Side-chain swaps in an antibody Fv against a cupin protein

The target is a cupin domain-containing protein from Gimesia: MDHITRPQEQDEYYFEEGCYILEMSSPDVDPEVSLARARVEPGKRTRFHRLKGTFERYIMLSGTGLVEVGDYEPTEVYPGDVVRIPPDTDQRITNIGEDDLVFLVVCNPHFLRSCYTDSEDLRTSGS

The starting Fv, with each chain numbered sequentially, is: VH: EVTLKESGPALVKPTQTLTLTCTFSGFSLNKKGISVGWIRQPPGKALEWLANIFGGDIKFYNPSLKNRLTISKDTSKNQVVLTMTNMDPVDTATYYCARERRGDFDVWGQGTMVTVSS VL: DIQMTQSPSSLSASVGDRVTITCLASEDIHGFLAWYQQKPGKAPKLLIYAADKLESGVPSRFSGSGSGTDYTLTISSLQPEDFATYYCQQDYSIYLTFGGGTKVEIK

The two are predicted to dock like this:
């Protein structure tokens, strides 16, 4: 019956990729799509990572980011921009501004921790 | 196979501008997560990061020195250039260029000693 | 800026000793930490990246650990070639900073 989710700010947590996450969905209610708010502090960045079998989109809400997706050139992103990241593609985002970088993360299917790979763990195998 | 080598003057007078060139081989700045950075070390003292440059002309500078530093690249020559203005005797140091790969400096040049004195 | 404080600044040890060097960050750096070894007259050499991952070619007697603000480099059995200065470095911020260094000398 829970067609309304009301995320609470105290539930925000740091995720190992290098950002703060506020979850806005759960896999037992929303197995086909996940939603979260991501927050990166000024001058900070995520680790390079990839999601197995999972499409990901960043919807930029505030701040100025530098996004790196696969072999594309690093690109600045601004509020309103949408970054599309195909499955199994290396990605990183850096906050190059002076305020928090805030964006929504949309994944299909729902994000599962088991699909996350830190690309530093692959550093010597792919070179 | 990856190498970097610093070049520039060994002696600079106070107030002059230092220009250092890093010539590298065995890698490309266009690869994701790769940059070239400059780090200095005064004699007997700790390492101090100065600047990094990535592909796509993205640059980061040490905030305490940013008004004095300019970093640039010439990809056709596999070179990165650091310019530091208004040199002072306290800037006497060994200057290194190094490849930064996803946050770490994994290959370093041999360094070049720059002495600032009148 | 994220300040990195290393301790001790120097230590004396014998071949075969277990050596522990610590690095304290001024804020949580979430494991974004590297360790370097530098011998006199030489450029630094990367030992450990991402707090606990050993760089290729580095002997297994070196290990890194820690989380949050507190990080440790351990040499399990000191060898003659390990007498050097060691530096930590954080890359959680785009403004990279190094620790002050720890000199490991022969006792």
């Amino acid at each position: 019956m829970d067609h309304i989710t009301r995320p609470q700010e105290q539930d925000e947590y740091y995720f190992e990729e290098g950002c703060y996450i506020l979850e806005m969905s759960s896999p037992d209610v929303d197995p086909e799509v996940s939603l979260a708010r991501a927050r990166v502090e000024p001058g900070k960045r995520t680790r390079f990572h990839r999601l197995k079998g999972t499409f990901e989109r960043y919807i930029m809400l505030s701040g100025t980011g530098l996004v790196e997706v696969g072999d594309y050139e690093p690109t600045e992103v601004y509020p309103g921009d949408v970054v599309r990241i195909p499955p199994d593609t290396d990605q990183r985002i850096t906050n190059i501004g002076e305020d928090d970088l805030v964006f929504l993360v949309v994944c299909n299917p729902h994000f599962l921790r088991s699909c996350y790979t830190d690309s530093e763990d692959l550093r010597t195998s792919g070179s | 196979e990856v190498t970097l080598k610093e070049s520039g003057p060994a002696l600079v007078k106070p107030t002059q501008t230092l220009t250092l060139t890093c010539t590298f081989s065995g890698f490309s700045l266009n690869k994701k997560g790769i940059s070239v950075g400059w780090i200095r070390q005064p004699p007997g003292k700790a390492l101090e990061w100065l600047a990094n440059i990535f592909g796509g002309d993205i640059k980061f500078y040490n905030p305490s020195l940013k008004n004095r530093l300019t970093i640039s690249k010439d990809t056709s020559k596999n070179q990165v250039v650091l310019t530091m203005t208004n040199m002072d005797p306290v800037d006497t140091a060994t200057y290194y260029c190094a490849r930064e790969r996803r946050g770490d400096f994994d290959v370093w040049g041999q360094g070049t000693m720059v002495t600032v004195s009148s | 800026d994220i300040q990195m404080t290393q301790s001790p600044s120097s230590l004396s040890a014998s071949v075969g000793d277990r050596v522990t060097i610590t690095c304290l960050a001024s804020e949580d750096i979430h494991g974004f930490l590297a360790w370097y070894q530098q011998k006199p007259g030489k450029a630094p050499k990367l030992l450990i990246y991402a707090a606990d991952k050993l760089e290729s070619g580095v002997p297994s007697r070196f290990s890194g650990s820690g989380s949050g603000t507190d990080y440790t480099l351990t040499i399990s059995s000191l060898q003659p070639e390990d007498f050097a200065t060691y530096y930590c470095q954080q890359d959680y911020s785009i403004y990279l900073t190094f620790g002050g260094g720890t000199k490991v000398e022969i006792k």

All structures and outcomes are computed rather than measured, with binding changes reflecting how a structure prediction model rates each variant's interface.

Step 1. What is the effect of lysine in place of heavy-chain Gly56 (CDR-H2), with threonine in place of both light-chain Tyr92 and Ile94 (CDR-L3)?

Prediction: The effect is negative. Tyr92 originally rests against target Lys44, Ile94 shares a backbone hydrogen bond with target Gly43, and Gly56 grazes target Glu73. The variant cannot be placed reliably, so its contacts are unknown.

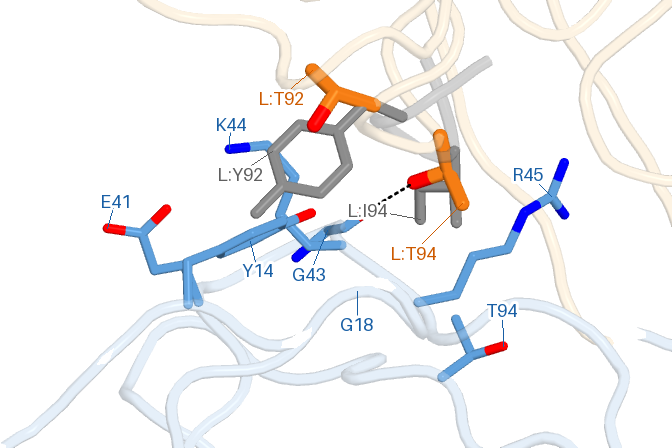
Threonine in place of light-chain Tyr92 and Ile94 near target Gly43 and Lys44, with old side chains gray, new ones orange and target residues blue. Only one of the repeated predictions is pictured each time, with dashes for its possible hydrogen bonds; some don't hold up in repeat predictions, and the text doesn't count them.

Step 2. What about serine in place of heavy-chain Arg101 (CDR-H3), with phenylalanine in place of light-chain His30 (CDR-L1) and Tyr92?

Prediction: This variant is inferior to the start by the score. Arg101 hydrogen-bonds to target Arg123 and Ser127 beforehand, and His30 lies against target Tyr14. No dependable model shows what survives, and no single swap can be blamed.

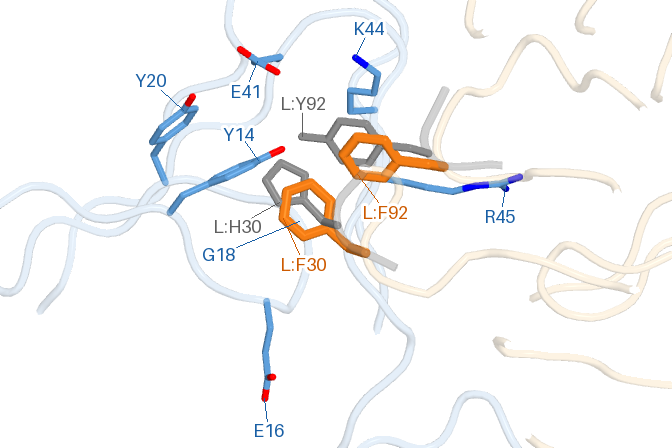
Phenylalanine in place of light-chain His30 and Tyr92, near target Tyr14 and Lys44.

Step 3. How does asparagine in place of heavy-chain Gly56 fare alone?

Prediction: It is deleterious by the score, so the start remains the running best. The new geometry is uncertain, but this loop position may need glycine's small size or backbone freedom, which would also fit step 1.

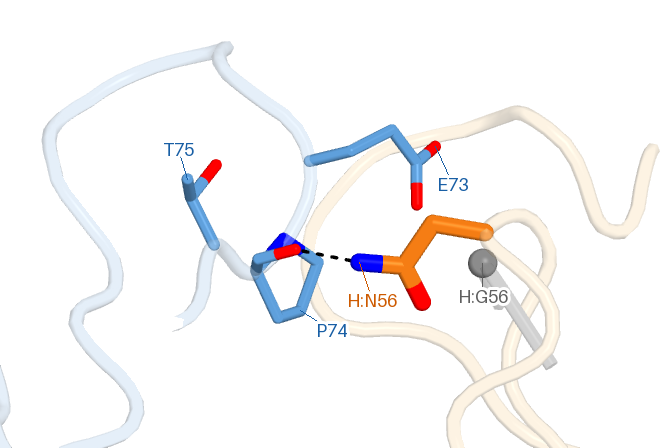
Asparagine in place of heavy-chain Gly56, near target Glu73 and Pro74.

Step 4. What follows from glutamate in place of heavy-chain Asp106 (CDR-H3), aspartate in place of light-chain Ser93 and glutamine in place of light-chain Ile94?

Prediction: The effect is strongly negative. The swaps alter a salt-bridge partner of target Arg123 and the residues lying against target Lys44 and Gly43. The resulting complex is too uncertain to reveal which matters.

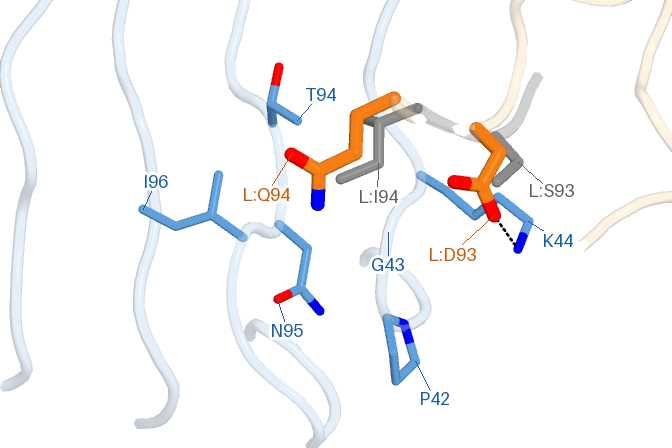
Aspartate and glutamine in place of light-chain Ser93 and Ile94, near target Gly43 and Lys44.

Step 5. What does serine in place of heavy-chain Lys32 (CDR-H1) do?

Prediction: Far superior by the score, this variant becomes the running best. Lysine forms salt bridges with target Asp71 and Asp90. Serine gives these up, settles against target Glu68 and hydrogen-bonds to the backbone of target Val69 and Tyr72. Light-chain Tyr92 also gains a backbone bond with target Arg45. A small polar residue probably lets the Fv seat more closely, outweighing the lost charge pairs.

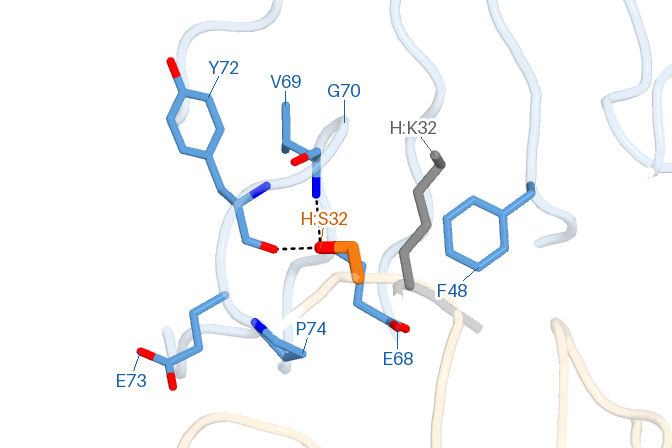
Serine in place of heavy-chain Lys32, near target Glu68, Val69 and Tyr72.

Step 6. What if heavy-chain CDR-H3 carries aspartate in place of Arg101, threonine in place of Arg102 and serine in place of Asp104?

Prediction: The combination is expected to be highly deleterious. Thr102 still meets target Phe48 but lacks arginine's salt bridge to target Asp90. Ser104 drops the bridge to target Arg123, with which Asp101 makes only a backbone hydrogen bond. The lost charge pairing is a plausible cause.

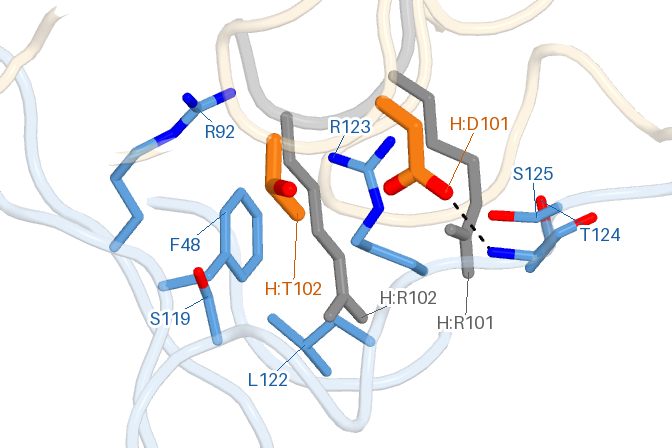
Aspartate and threonine in place of heavy-chain Arg101 and Arg102, near target Phe48 and Arg123.

Step 7. How do tyrosine in place of heavy-chain Arg101, serine in place of heavy-chain Gly103 and valine in place of light-chain Tyr92 fare?

Prediction: Their joint effect is positive, and all three are carried forward. Tyr101 lies against target Arg123, where arginine set two positive charges close together. Ser103 only brushes the target, while Val92 preserves the contacts with target Lys44 and Arg45. Reduced repulsion may help, though no swap is isolated.

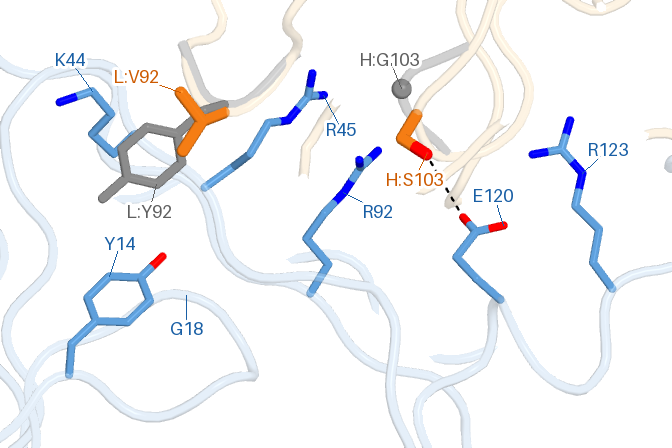
Valine in place of light-chain Tyr92 and serine in place of heavy-chain Gly103, near target Lys44, Arg45 and Glu120.

Step 8. What comes of asparagine in place of heavy-chain Asp104?

Prediction: It is about neutral and is not kept. The amide loses the salt bridge with target Arg123 but also removes a negative charge beside target Glu120, so the two effects may cancel.

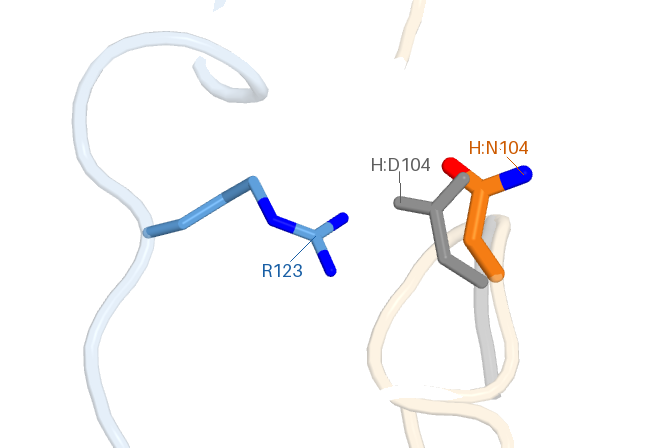
Asparagine in place of heavy-chain Asp104, near target Arg123.

Step 9. What about tyrosine in place of heavy-chain Gly55 (CDR-H2)?

Prediction: The effect is negative. Glycine scarcely reaches target Glu73 and Pro74, whereas tyrosine contacts both. However, heavy-chain Ser32 loses hydrogen bonds to target Val69 and Tyr72, and heavy-chain Gly56 loses one to Glu73. The ring appears to displace its neighbours.

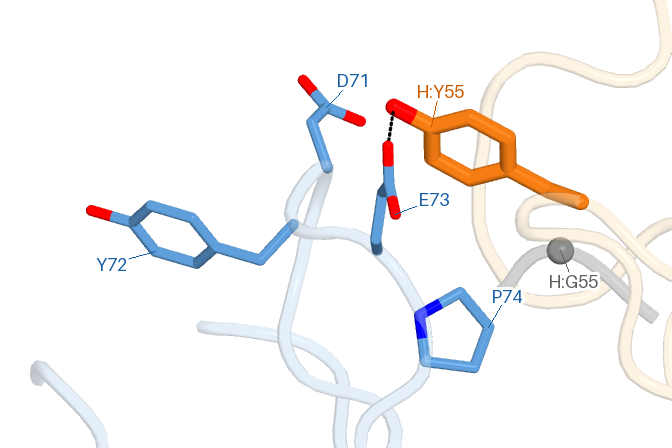
Tyrosine in place of heavy-chain Gly55, near target Glu73 and Pro74.

Step 10. What happens with leucine in place of heavy-chain Tyr101, threonine in place of heavy-chain Arg102 and glutamate in place of light-chain Val92?

Prediction: By the score, this is inferior to the running best. Leu101 hardly reaches target Arg123, and Thr102 again forfeits the bridge to target Asp90. Glu92 pairs with target Lys44 but loses the backbone bond to target Arg45. The new salt bridge apparently cannot offset these losses.

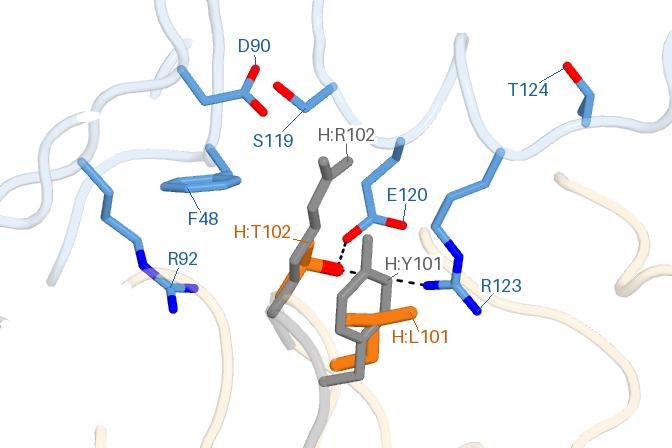
Leucine and threonine in place of heavy-chain Tyr101 and Arg102, near target Asp90 and Arg123.

Step 11. How does tryptophan in place of heavy-chain Gly55 compare with the running best?

Prediction: The swap is modelled as deleterious. The indole spreads across target Asp71 to Pro74, yet the same hydrogen bonds vanish as with tyrosine. Bulk here seems to cost more than its added contact returns.

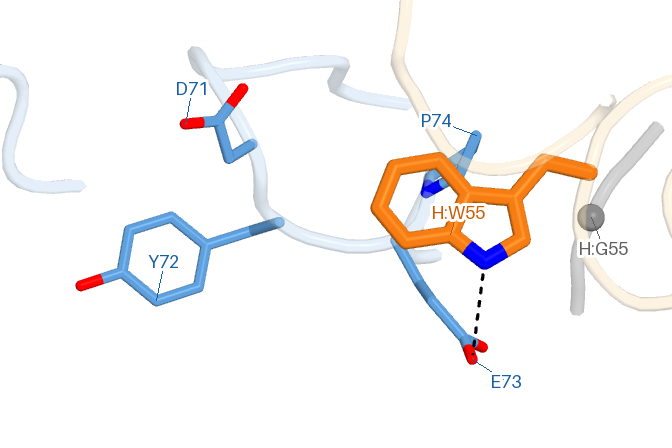
Tryptophan in place of heavy-chain Gly55, beside target Asp71 to Pro74.

Step 12. What results from isoleucine in place of heavy-chain Phe27 (CDR-H1), aspartate in place of light-chain Gly31 (CDR-L1) and leucine in place of light-chain Asp91 (CDR-L3)?

Prediction: Together they have a negative effect. Leu91 gains a backbone hydrogen bond with target Arg45, but Asp31 loses glycine's bond with target Arg47. Neither residue at position 27 contacts the target steadily, although heavy-chain Ser32 again loses hydrogen bonds, perhaps through a shift in its loop.

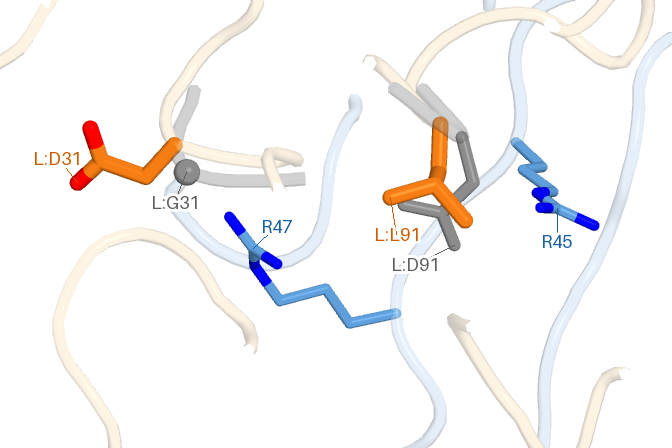
Aspartate and leucine in place of light-chain Gly31 and Asp91, near target Arg45 and Arg47.

Step 13. What about asparagine in place of heavy-chain Ile58 (CDR-H2), serine in place of heavy-chain Asp104 and glutamate in place of light-chain Leu96 (CDR-L3)?

Prediction: The set is expected to be beneficial and joins the running best. Asn58 keeps isoleucine's contact with target Leu66 and adds a hydrogen bond to target Glu76. Glu96 forms a salt bridge with target Arg45, which leucine only skims, and heavy-chain Phe54 gains packing. Ser104 surrenders the bridge to target Arg123, which step 8 suggests is dispensable. Better polar matching may explain the gain, but credit cannot be divided.

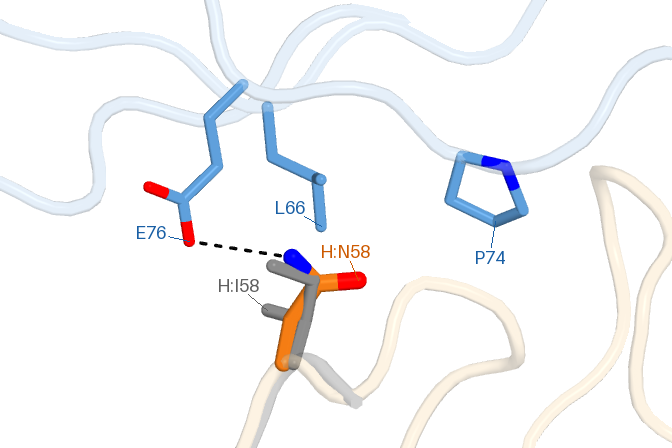
Asparagine in place of heavy-chain Ile58, near target Leu66 and Glu76.

Step 14. What is the effect of proline in place of heavy-chain Tyr101, histidine in place of heavy-chain Arg102 and valine in place of light-chain Ile94?

Prediction: The variant is far inferior by the score. Proline, which has no backbone NH, loses the hydrogen bond and packing with target Arg123. His102 stays against target Phe48 without bridging to target Asp90. The shorter Val94 holds target Gly43 but no longer reaches target Arg45 or Thr94. Each loss may contribute.

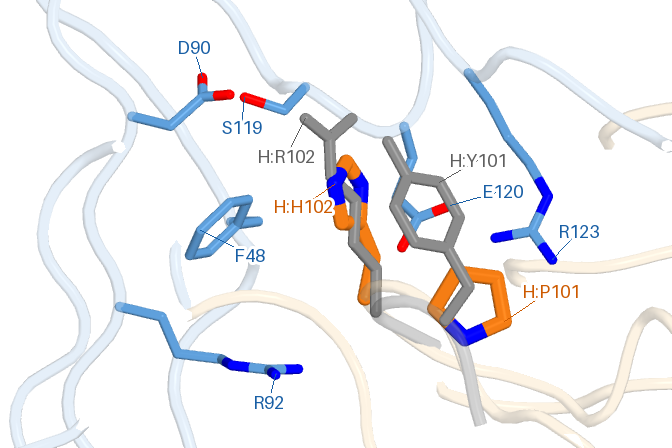
Proline and histidine in place of heavy-chain Tyr101 and Arg102, near target Phe48, Asp90 and Arg123.

The best design overall combines steps 5, 7 and 13 and is predicted to be far superior to the start: VH: EVTLKESGPALVKPTQTLTLTCTFSGFSLNKSGISVGWIRQPPGKALEWLANIFGGDNKFYNPSLKNRLTISKDTSKNQVVLTMTNMDPVDTATYYCAREYRSSFDVWGQGTMVTVSS VL: DIQMTQSPSSLSASVGDRVTITCLASEDIHGFLAWYQQKPGKAPKLLIYAADKLESGVPSRFSGSGSGTDYTLTISSLQPEDFATYYCQQDVSIYETFGGGTKVEIK

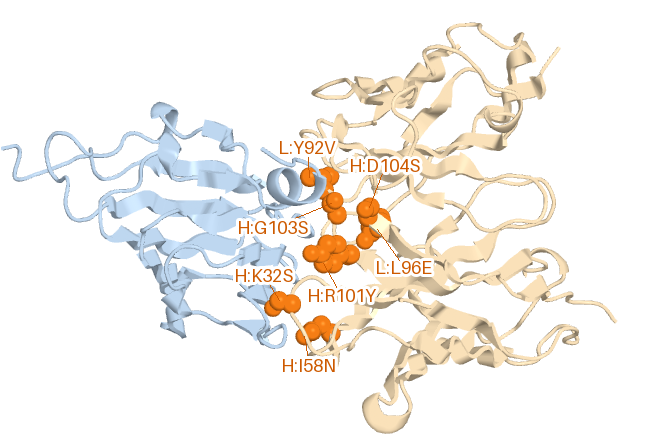
The whole final complex, with target pale blue, binder pale orange and side chains that differ from the start as orange spheres.

On the heavy chain, the predictions favor small, polar serine at 32 against the backbone of target Val69 and Tyr72. With less certainty, since these swaps come in groups, they favor tyrosine at 101 against target Arg123, arginine at 102 reaching target Asp90, and asparagine at 58 beside target Glu76.

On the light chain, also from grouped swaps, they favor valine at 92 and isoleucine at 94 along target Gly43 to Arg45, with glutamate at 96 joining heavy-chain Glu100 at target Arg45.

They disfavor lysine at heavy-chain 32, aromatic rings at heavy-chain 55, and replacing heavy-chain Gly56 or Arg102. Added contacts tend to score poorly here when they cost the backbone hydrogen bonds around heavy-chain Ser32.